# A nanobody against a bacterial transcriptional activator domain

The nanobody covered a mostly helical surface on a transcriptional activator domain-containing protein from Streptomycetaceae, where aromatic and aliphatic side chains lay among charged and polar ones. All structures and binding effects here came from model predictions, and none is an experimental finding.

Target sequence: MALGDAGAAIDTARPLLRRRIPAPERQAALWVDLARAFNQQGKLSEGYRALRIAERHAAEDIRRRPDIRELVADMAARDRRGALPGLRQFSRELGVRP

Starting nanobody: QVQLQESGGGLVQAGGSLRLSCAGSGRLTSSYVIAWFRQAPGKEREFVSSIDLSDDFTVYRDSVKGRFTIARDNAANAVYLQMNSLKPEDTAVYYCAAPDMESGGAYWGQGTQVTVSS

Backbone model:
């Protein structure tokens, strides 16, 4: 989204990107950013919860993105003790290798 | 219901400091994570720092670690971002957000401009 949401002050990049990102996908992006931040600092439970919140906002977007599959793979690799069974189930749903 | 207001942005020379504040109009309860994001012209928005209000756990983007500090100010119902050793690469509009880990919703501020001249 360009600066100045009401009436878009730009912009050279917009003509080819006609599709507006719906508010649910914008909200999901916030939660993905948080999931990455928590995961990088070893707070796997919080990271996983943030990721499921992102999915709740925009499930189809979250479930099909390659970068989300990569994030889930990294989180699953960090959960060596299997303390987060929901994460393992989610990883399988996305077709992510352990 | 929470409304967020950023303040503290401005123009500063490289090596200088600024302190941003994210003040809530409603109570910032322990279920919130307060996060700072920034967006420079022509770039995607990026995460800068966050503080989990339940336990004060902080996270920083690698490129700001050691230079920026996030902390809460309960008396002012606010979170601040102390930005030291600023670089021109830190130039951006800085936004605060209050994702609520219980509800899964979030509130956003309007943004404050930070410009670091060389």
């Amino acid at each position: 989204m360009a600066l100045g949401d009401a009436g878009a002050a730009i912009d050279t990049a917009r003509p080819l990107l006609r599709r507006r990102i719906p508010a649910p996908e914008r909200q999901a992006a916030l939660w993905v950013d948080l999931a990455r931040a928590f995961n990088q600092q070893g707070k796997l439970s919080e990271g996983y919860r943030a990721l499921r919140i992102a999915e709740r906002h925009a499930a189809e977007d979250i479930r099909r993105r390659p970068d989300i599959r990569e994030l889930v793979a990294d989180m699953a690799a960090r959960d060596r003790r299997g303390a987060l069974p929901g994460l393992r189930q989610f990883s399988r749903e996305l077709g992510v290798r352990p | 219901q929470v409304q967020l207001q950023e303040s503290g942005g401005g123009l500063v020379q490289a090596g200088g400091s600024l302190r941003l504040s994210c003040a809530g109009s409603g109570r910032l309860t322990s279920s919130y994570v307060i996060a700072w994001f920034r967006q420079a012209p022509g770039k995607e928005r990026e995460f800068v720092s966050s503080i989990d209000l339940s336990d004060d756990f902080t996270v920083y983007r690698d490129s700001v670690k050691g230079r920026f500090t996030i902390a809460r100010d309960n008396a002012a119902n606010a979170v601040y971002l102390q930005m030291n050793s600023l670089k021109p690469e830190d130039t951006a509009v800085y936004y605060c957000a209050a994702p609520d880990m219980e509800s899964g919703g979030a509130y956003w501020g309007q943004g404050t401009q930070v410009t670091v001249s060389s």

Numbering runs sequentially along each chain, without an antibody scheme. At the start, the binder's CDR3 lay against target L30, W31, L34, F38 and R49, its CDR2 met A37, Q41 and K43, and its framework reached L30, D33 and A37. Each step edited the working design, the best binder so far, and was compared with it.

## The binder's loops around target W31

With M101->E and G105->A in place, predicted binding fell sharply. Binder M101 had packed against target W31, F38 and R49, while G105 only grazed W31. The variant had no reliable pose. Glutamate could in principle pair with R49, but burying a charge beside two aromatic rings may have cost more.

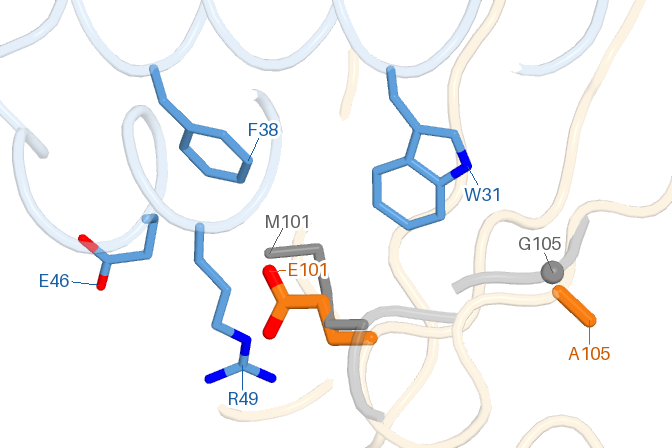
M101->E and G105->A, overlaid on the earlier pose near target W31, F38, E46 and R49, with old side chains gray, new ones orange and target residues blue. Each close-up shows one of several predicted models, with close polar atoms joined by dashes; some don't hold up in repeat predictions, and the text doesn't count them.

The next step made D52->S and D100->G, and predicted binding deteriorated greatly. These binder aspartates had only brushed target F38 and W31, respectively, and the variant could not be placed with confidence. Such light contacts did not explain the loss, though glycine may have loosened CDR3.

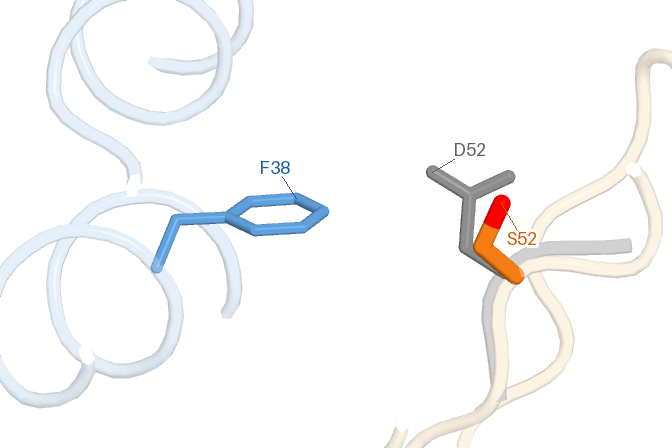
D52->S, overlaid on the earlier pose beside target F38.

Given M101->D and G104->W, the complex was predicted to be far less stable. No dependable pose emerged. Aspartate put a short, charged group where methionine had met the target's rings. Tryptophan added bulk where the binder's backbone had hydrogen-bonded to target W31 and H57. Either could have been responsible.

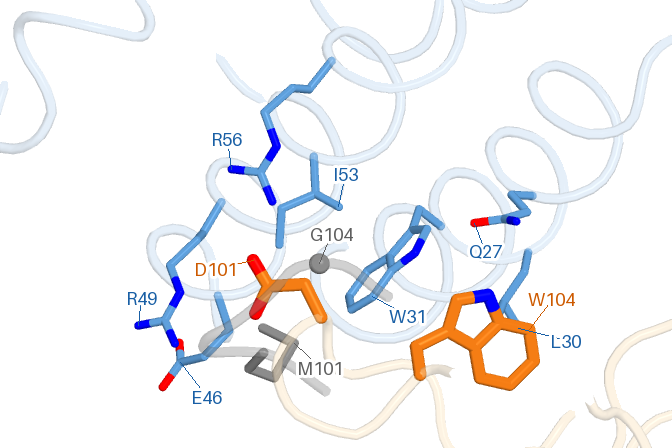
G104->W and M101->D, overlaid on the earlier pose near target W31, E46, R49, I53 and R56.

With A35->S and D100->E, modelled binding dropped steeply. Binder A35, in CDR1, had made only glancing contact with target L34, as had D100 with W31. The pose became uncertain, and the old contacts offered little explanation for so large an effect from two conservative edits.

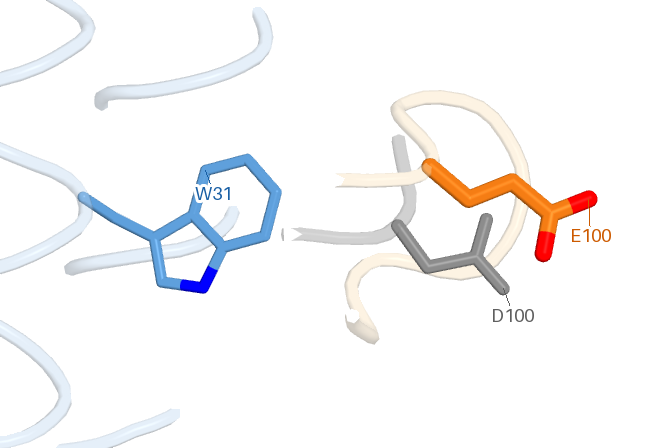
D100->E beside target W31.

For G104->V and G105->W, predicted binding was much poorer than in the working design. Both binder glycines had lain by target W31, with G104 also bonding to H57. The variant found no convincing pose, perhaps because a branched side chain followed by a large ring crowded this stretch or changed its shape.

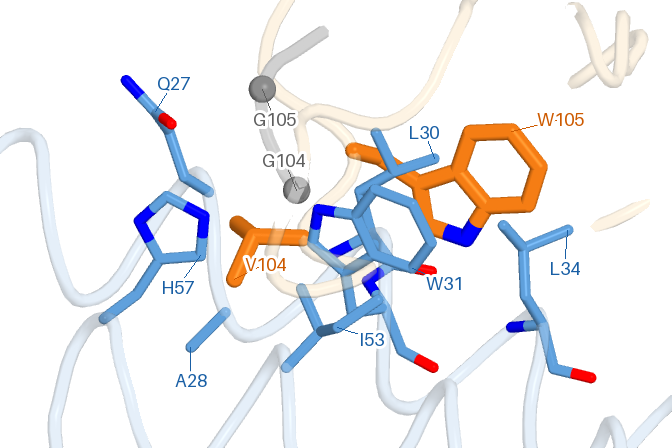
G104->V and G105->W, overlaid on the earlier pose near target Q27, L30, W31, I53 and H57.

Once the binder carried M101->I and G104->S, the modelled complex was much less stable. Again the pose was unresolved. Isoleucine kept position 101 hydrophobic, but its shorter, branched shape may have missed methionine's contacts with target W31 and F38. Serine could also have disturbed the backbone bonds at 104.

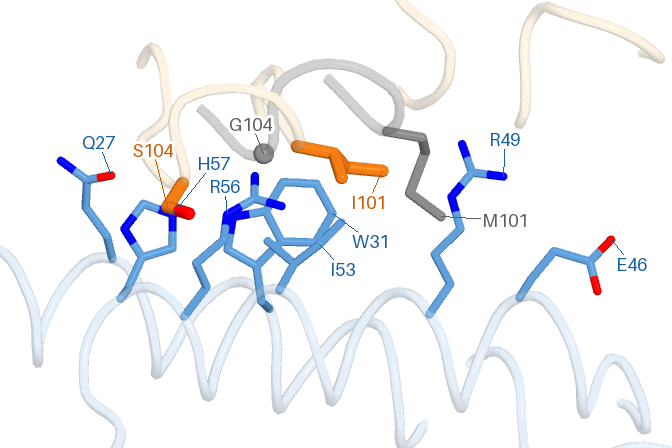
M101->I and G104->S, overlaid on the earlier pose near target W31, R49, I53 and H57.

With D55->Y and D100->P in place, predicted binding fell heavily. Tyrosine removed the charge that had paired with target K43, proline constrained the binder's backbone beside W31, and no trustworthy pose remained. Every D100 replacement had now accompanied a large loss, suggesting a role in loop shape, although none was made alone.

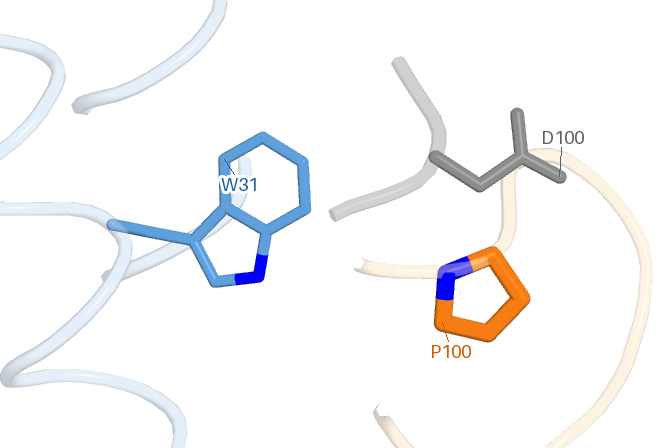
D100->P, overlaid on the earlier pose beside target W31.

## CDR1, CDR3 and the target's L34 and F38

Next came V33->L and E102->Y, and predicted binding deteriorated. Binder L33 packed against target L34 and F38, which valine had only skimmed. Y102 brushed R49, where glutamate had held no lasting contact, and binder M101 gained target E46. The added contacts left the decline unexplained.

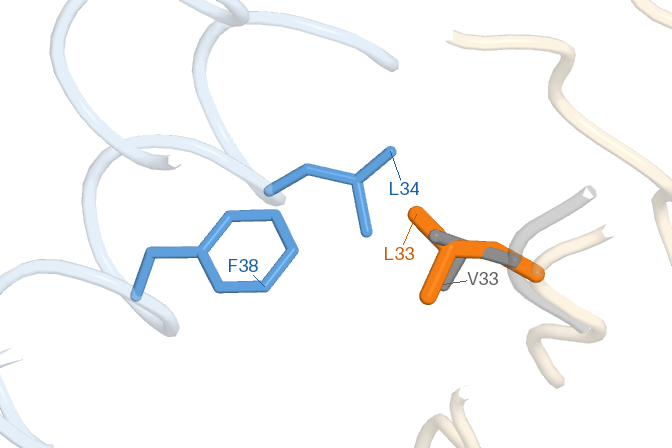
V33->L beside target L34 and F38.

On acquiring E102->G and G104->Y, the binder was predicted to form a less stable complex. Its pose was uncertain. Binder E102 had no steady partner to lose, but glycine may have made the loop more mobile, while tyrosine may have obstructed the backbone's approach to target W31 and H57.

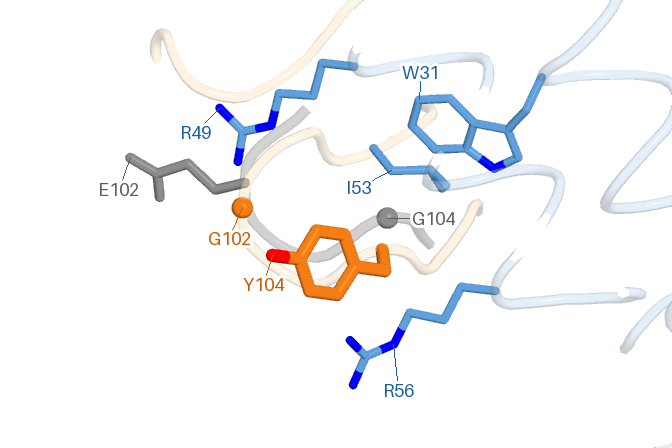
G104->Y and E102->G, overlaid on the earlier pose near target W31, R49, I53 and R56.

With P99->L and A106->S, predicted binding rose. The pose shifted, and binder L99 kept proline's packing on target W31 and L34 while giving up L30. Position 106 moved from the edge of target L30 to that of Q27. Binder V33 now packed on L34 and F38, and W108 on P22. Replacing rigid proline may have let the binder settle more closely, though the edits were not separated. Both entered the working design.

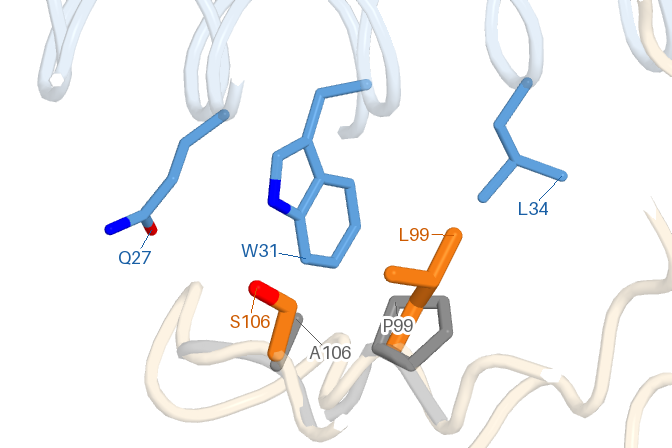
P99->L and A106->S near target Q27, W31 and L34, with the old binder overlaid on the new pose.

The following step made V59->I and M101->F, and predicted binding improved greatly. Binder I59 added target F38 to valine's contacts with A37 and Q41. F101 retained W31, F38 and R49, left E46, and gained L34, A50 and I53. As the pose shifted, binder L99 reached target L30, and S103 lost its backbone bond to R56. The ring plausibly filled a hydrophobic pocket more completely, but isoleucine may have contributed too. Both edits were carried forward.

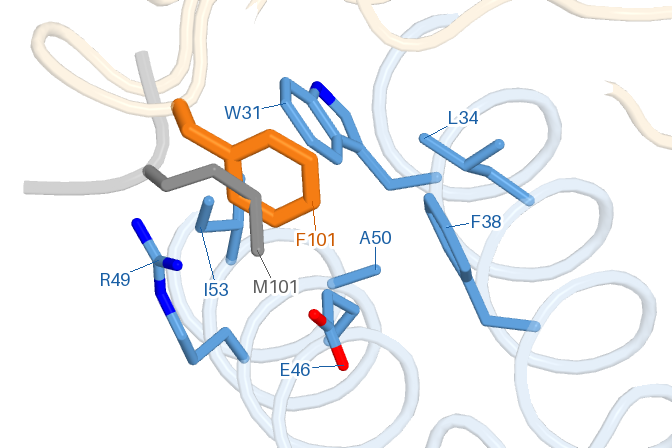
M101->F among target W31, L34, F38, E46, R49, A50 and I53.

## CDR3 along the target's I53 and H57

Given G104->A and G105->R, the complex was predicted to be about as stable as before. In a shifted pose, binder A104 packed on target I53 and kept the backbone bond to H57 but lost that to W31. R105 extended glycine's faint contacts with Q27 and W31 to I21 and H57, and binder S106 made a backbone bond to Q27. Gains and losses seemingly balanced, and neither edit was kept.

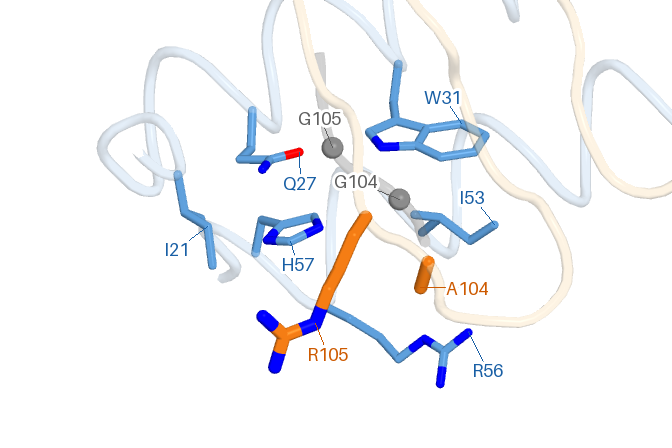
G104->A and G105->R near target I21, Q27, W31, I53, R56 and H57.

With D55->I and G105->N in place, modelled binding fell. Binder I55 had no stable contact to replace the salt bridge with target K43. N105 only grazed Q27, W31 and H57, although binder S106 again bonded to Q27. The lost charge pair was a possible cause, but asparagine could not be excluded.

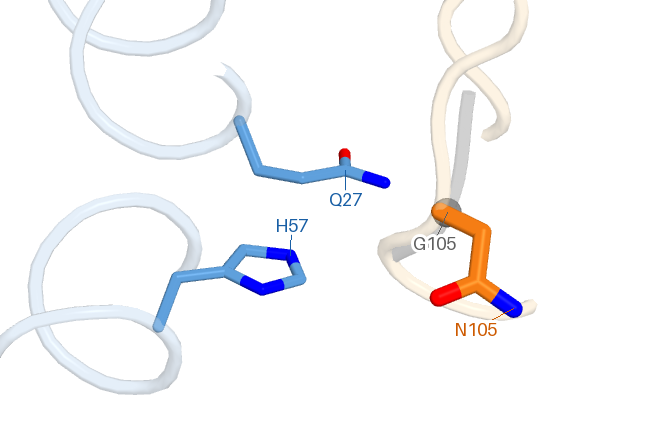
G105->N beside target Q27 and H57.

For F101->L and G104->I, predicted binding deteriorated severely. Binder L101 packed only on target E46 and R49, leaving the hydrophobic residues. I104 lay on R49, R52 and I53, trading its backbone bonds for one to R56. Binder S106 gained W31, but V33, F37 and L99 lost target L34, D33 and L30, respectively. A smaller side chain at 101 and a larger one at 104 apparently pulled the binder out of register.

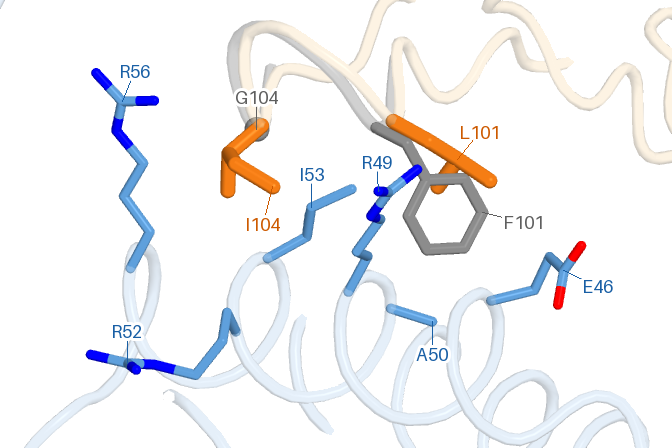
F101->L and G104->I near target E46, R49, R52, I53 and R56, with the old binder overlaid on the new pose.

Once it carried F101->R and G104->L, the binder was expected to form a far less stable complex. R101 merely skimmed target W31, while L104 packed on I53 and R56 and kept only the H57 bond. The pose shifted, and target F38 gained binder F57 but lost V33. Arginine probably suited neither the hydrophobic pocket nor its positively charged neighbour R49, though leucine may have shared the blame.

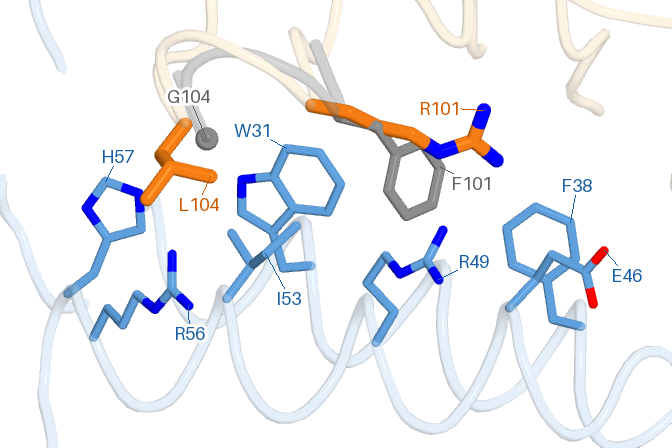
F101->R and G104->L near target W31, F38, R49, I53, R56 and H57.

## Positions around the target's hydrophobic pocket

With D52->S and F101->Y, predicted binding stayed about level. Binder Y101 preserved phenylalanine's packing and added a hydrogen bond to the backbone of target E46. S52 grazed F38 as aspartate had, and binder F57 packed on it. Binder D55 lost its salt bridge to K43, so that pairing looked dispensable here. The tolerance of serine also cast suspicion on D100->G in their earlier pairing. Neither edit was adopted.

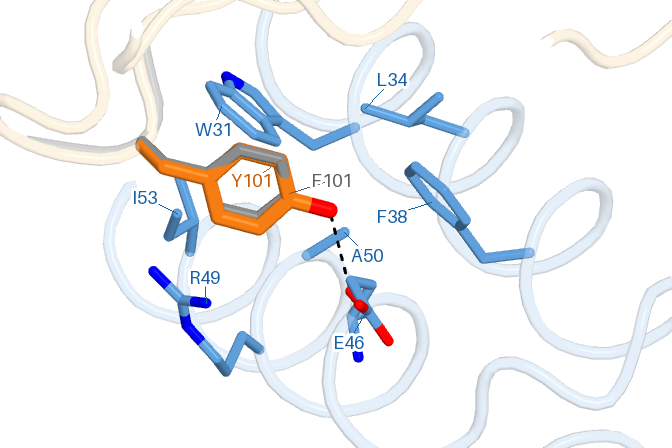
F101->Y among target W31, L34, F38, E46, R49, A50 and I53.

For I34->M and G104->A, predicted binding remained essentially unchanged. Binder position 34 made no steady target contact with either side chain. A104 again exchanged the bond to target W31 for packing on I53 while holding H57, suggesting room for a methyl group but no net benefit. The working design stayed as it was.

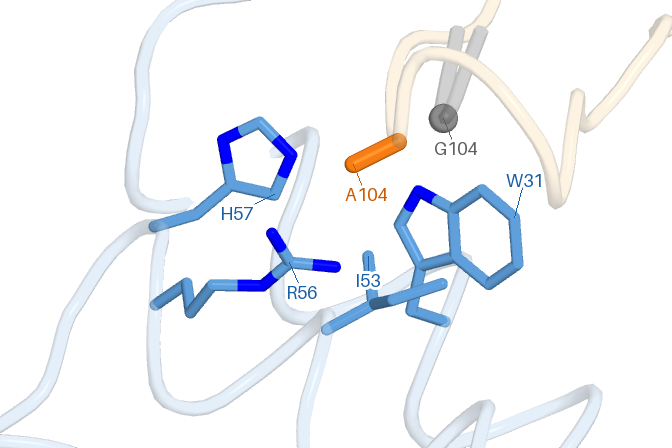
G104->A near target W31, I53, R56 and H57.

Given F101->Y and Y107->Q, the complex was predicted to be much less stable. Binder Y101 again kept the ring's contacts and bonded to target E46, while position 107 had no lasting contact before or after. The pose shifted, with binder F57 gaining target F38 and S106 bonding to Q27. These contacts did not explain the loss. Since Y101 had been tolerated earlier, Y107->Q was the likelier cause, perhaps by removing support for CDR3.

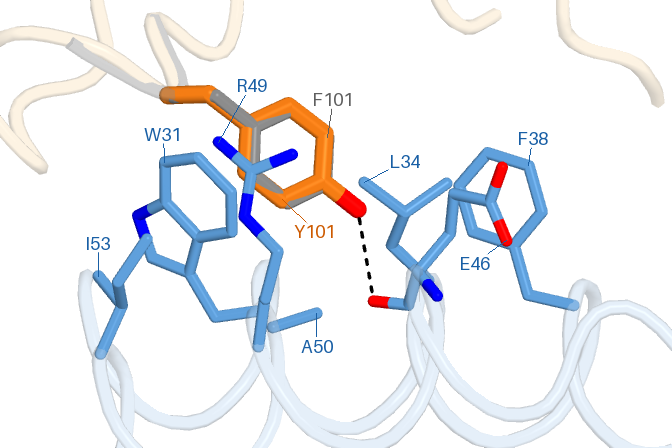
F101->Y among target W31, L34, F38, E46, R49, A50 and I53.

## The whole interface

The best design carried V59->I, P99->L, M101->F and A106->S. It had a confidently modelled interface and was predicted to bind far better than the starting nanobody.

Final nanobody: QVQLQESGGGLVQAGGSLRLSCAGSGRLTSSYVIAWFRQAPGKEREFVSSIDLSDDFTIYRDSVKGRFTIARDNAANAVYLQMNSLKPEDTAVYYCAALDFESGGSYWGQGTQVTVSS

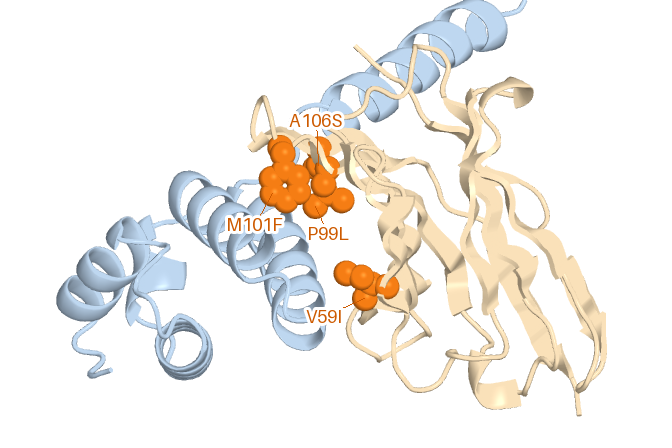
The final complex, with the target pale blue, the binder pale orange and side chains that differ from the start as orange spheres.

The predictions favored an aromatic ring at binder position 101, set among target W31, L34, F38, R49, A50 and I53. Phenylalanine served, and tyrosine appeared to fit as well. Around it they favored aliphatic side chains: L99 on target L30, W31 and L34, V33 on L34 and F38, and I59 on A37, F38 and Q41. Position 104 did best with glycine or alanine, its backbone bonded to target H57.

At the rim, binder S106 hydrogen-bonded to target Q27, D55 paired with K43, and F57 lay on Q41 and K43. The framework completed the interface, with F37 on target L30 and D33, R45 on L30, F47 on A37, and W108 on R19 and P22.

Although the edits were always paired, the predictions argued against a charge or a branched aliphatic residue at 101, and against anything larger than alanine at 104. They also favored leaving binder D100 and Y107 alone, however little these touched the target.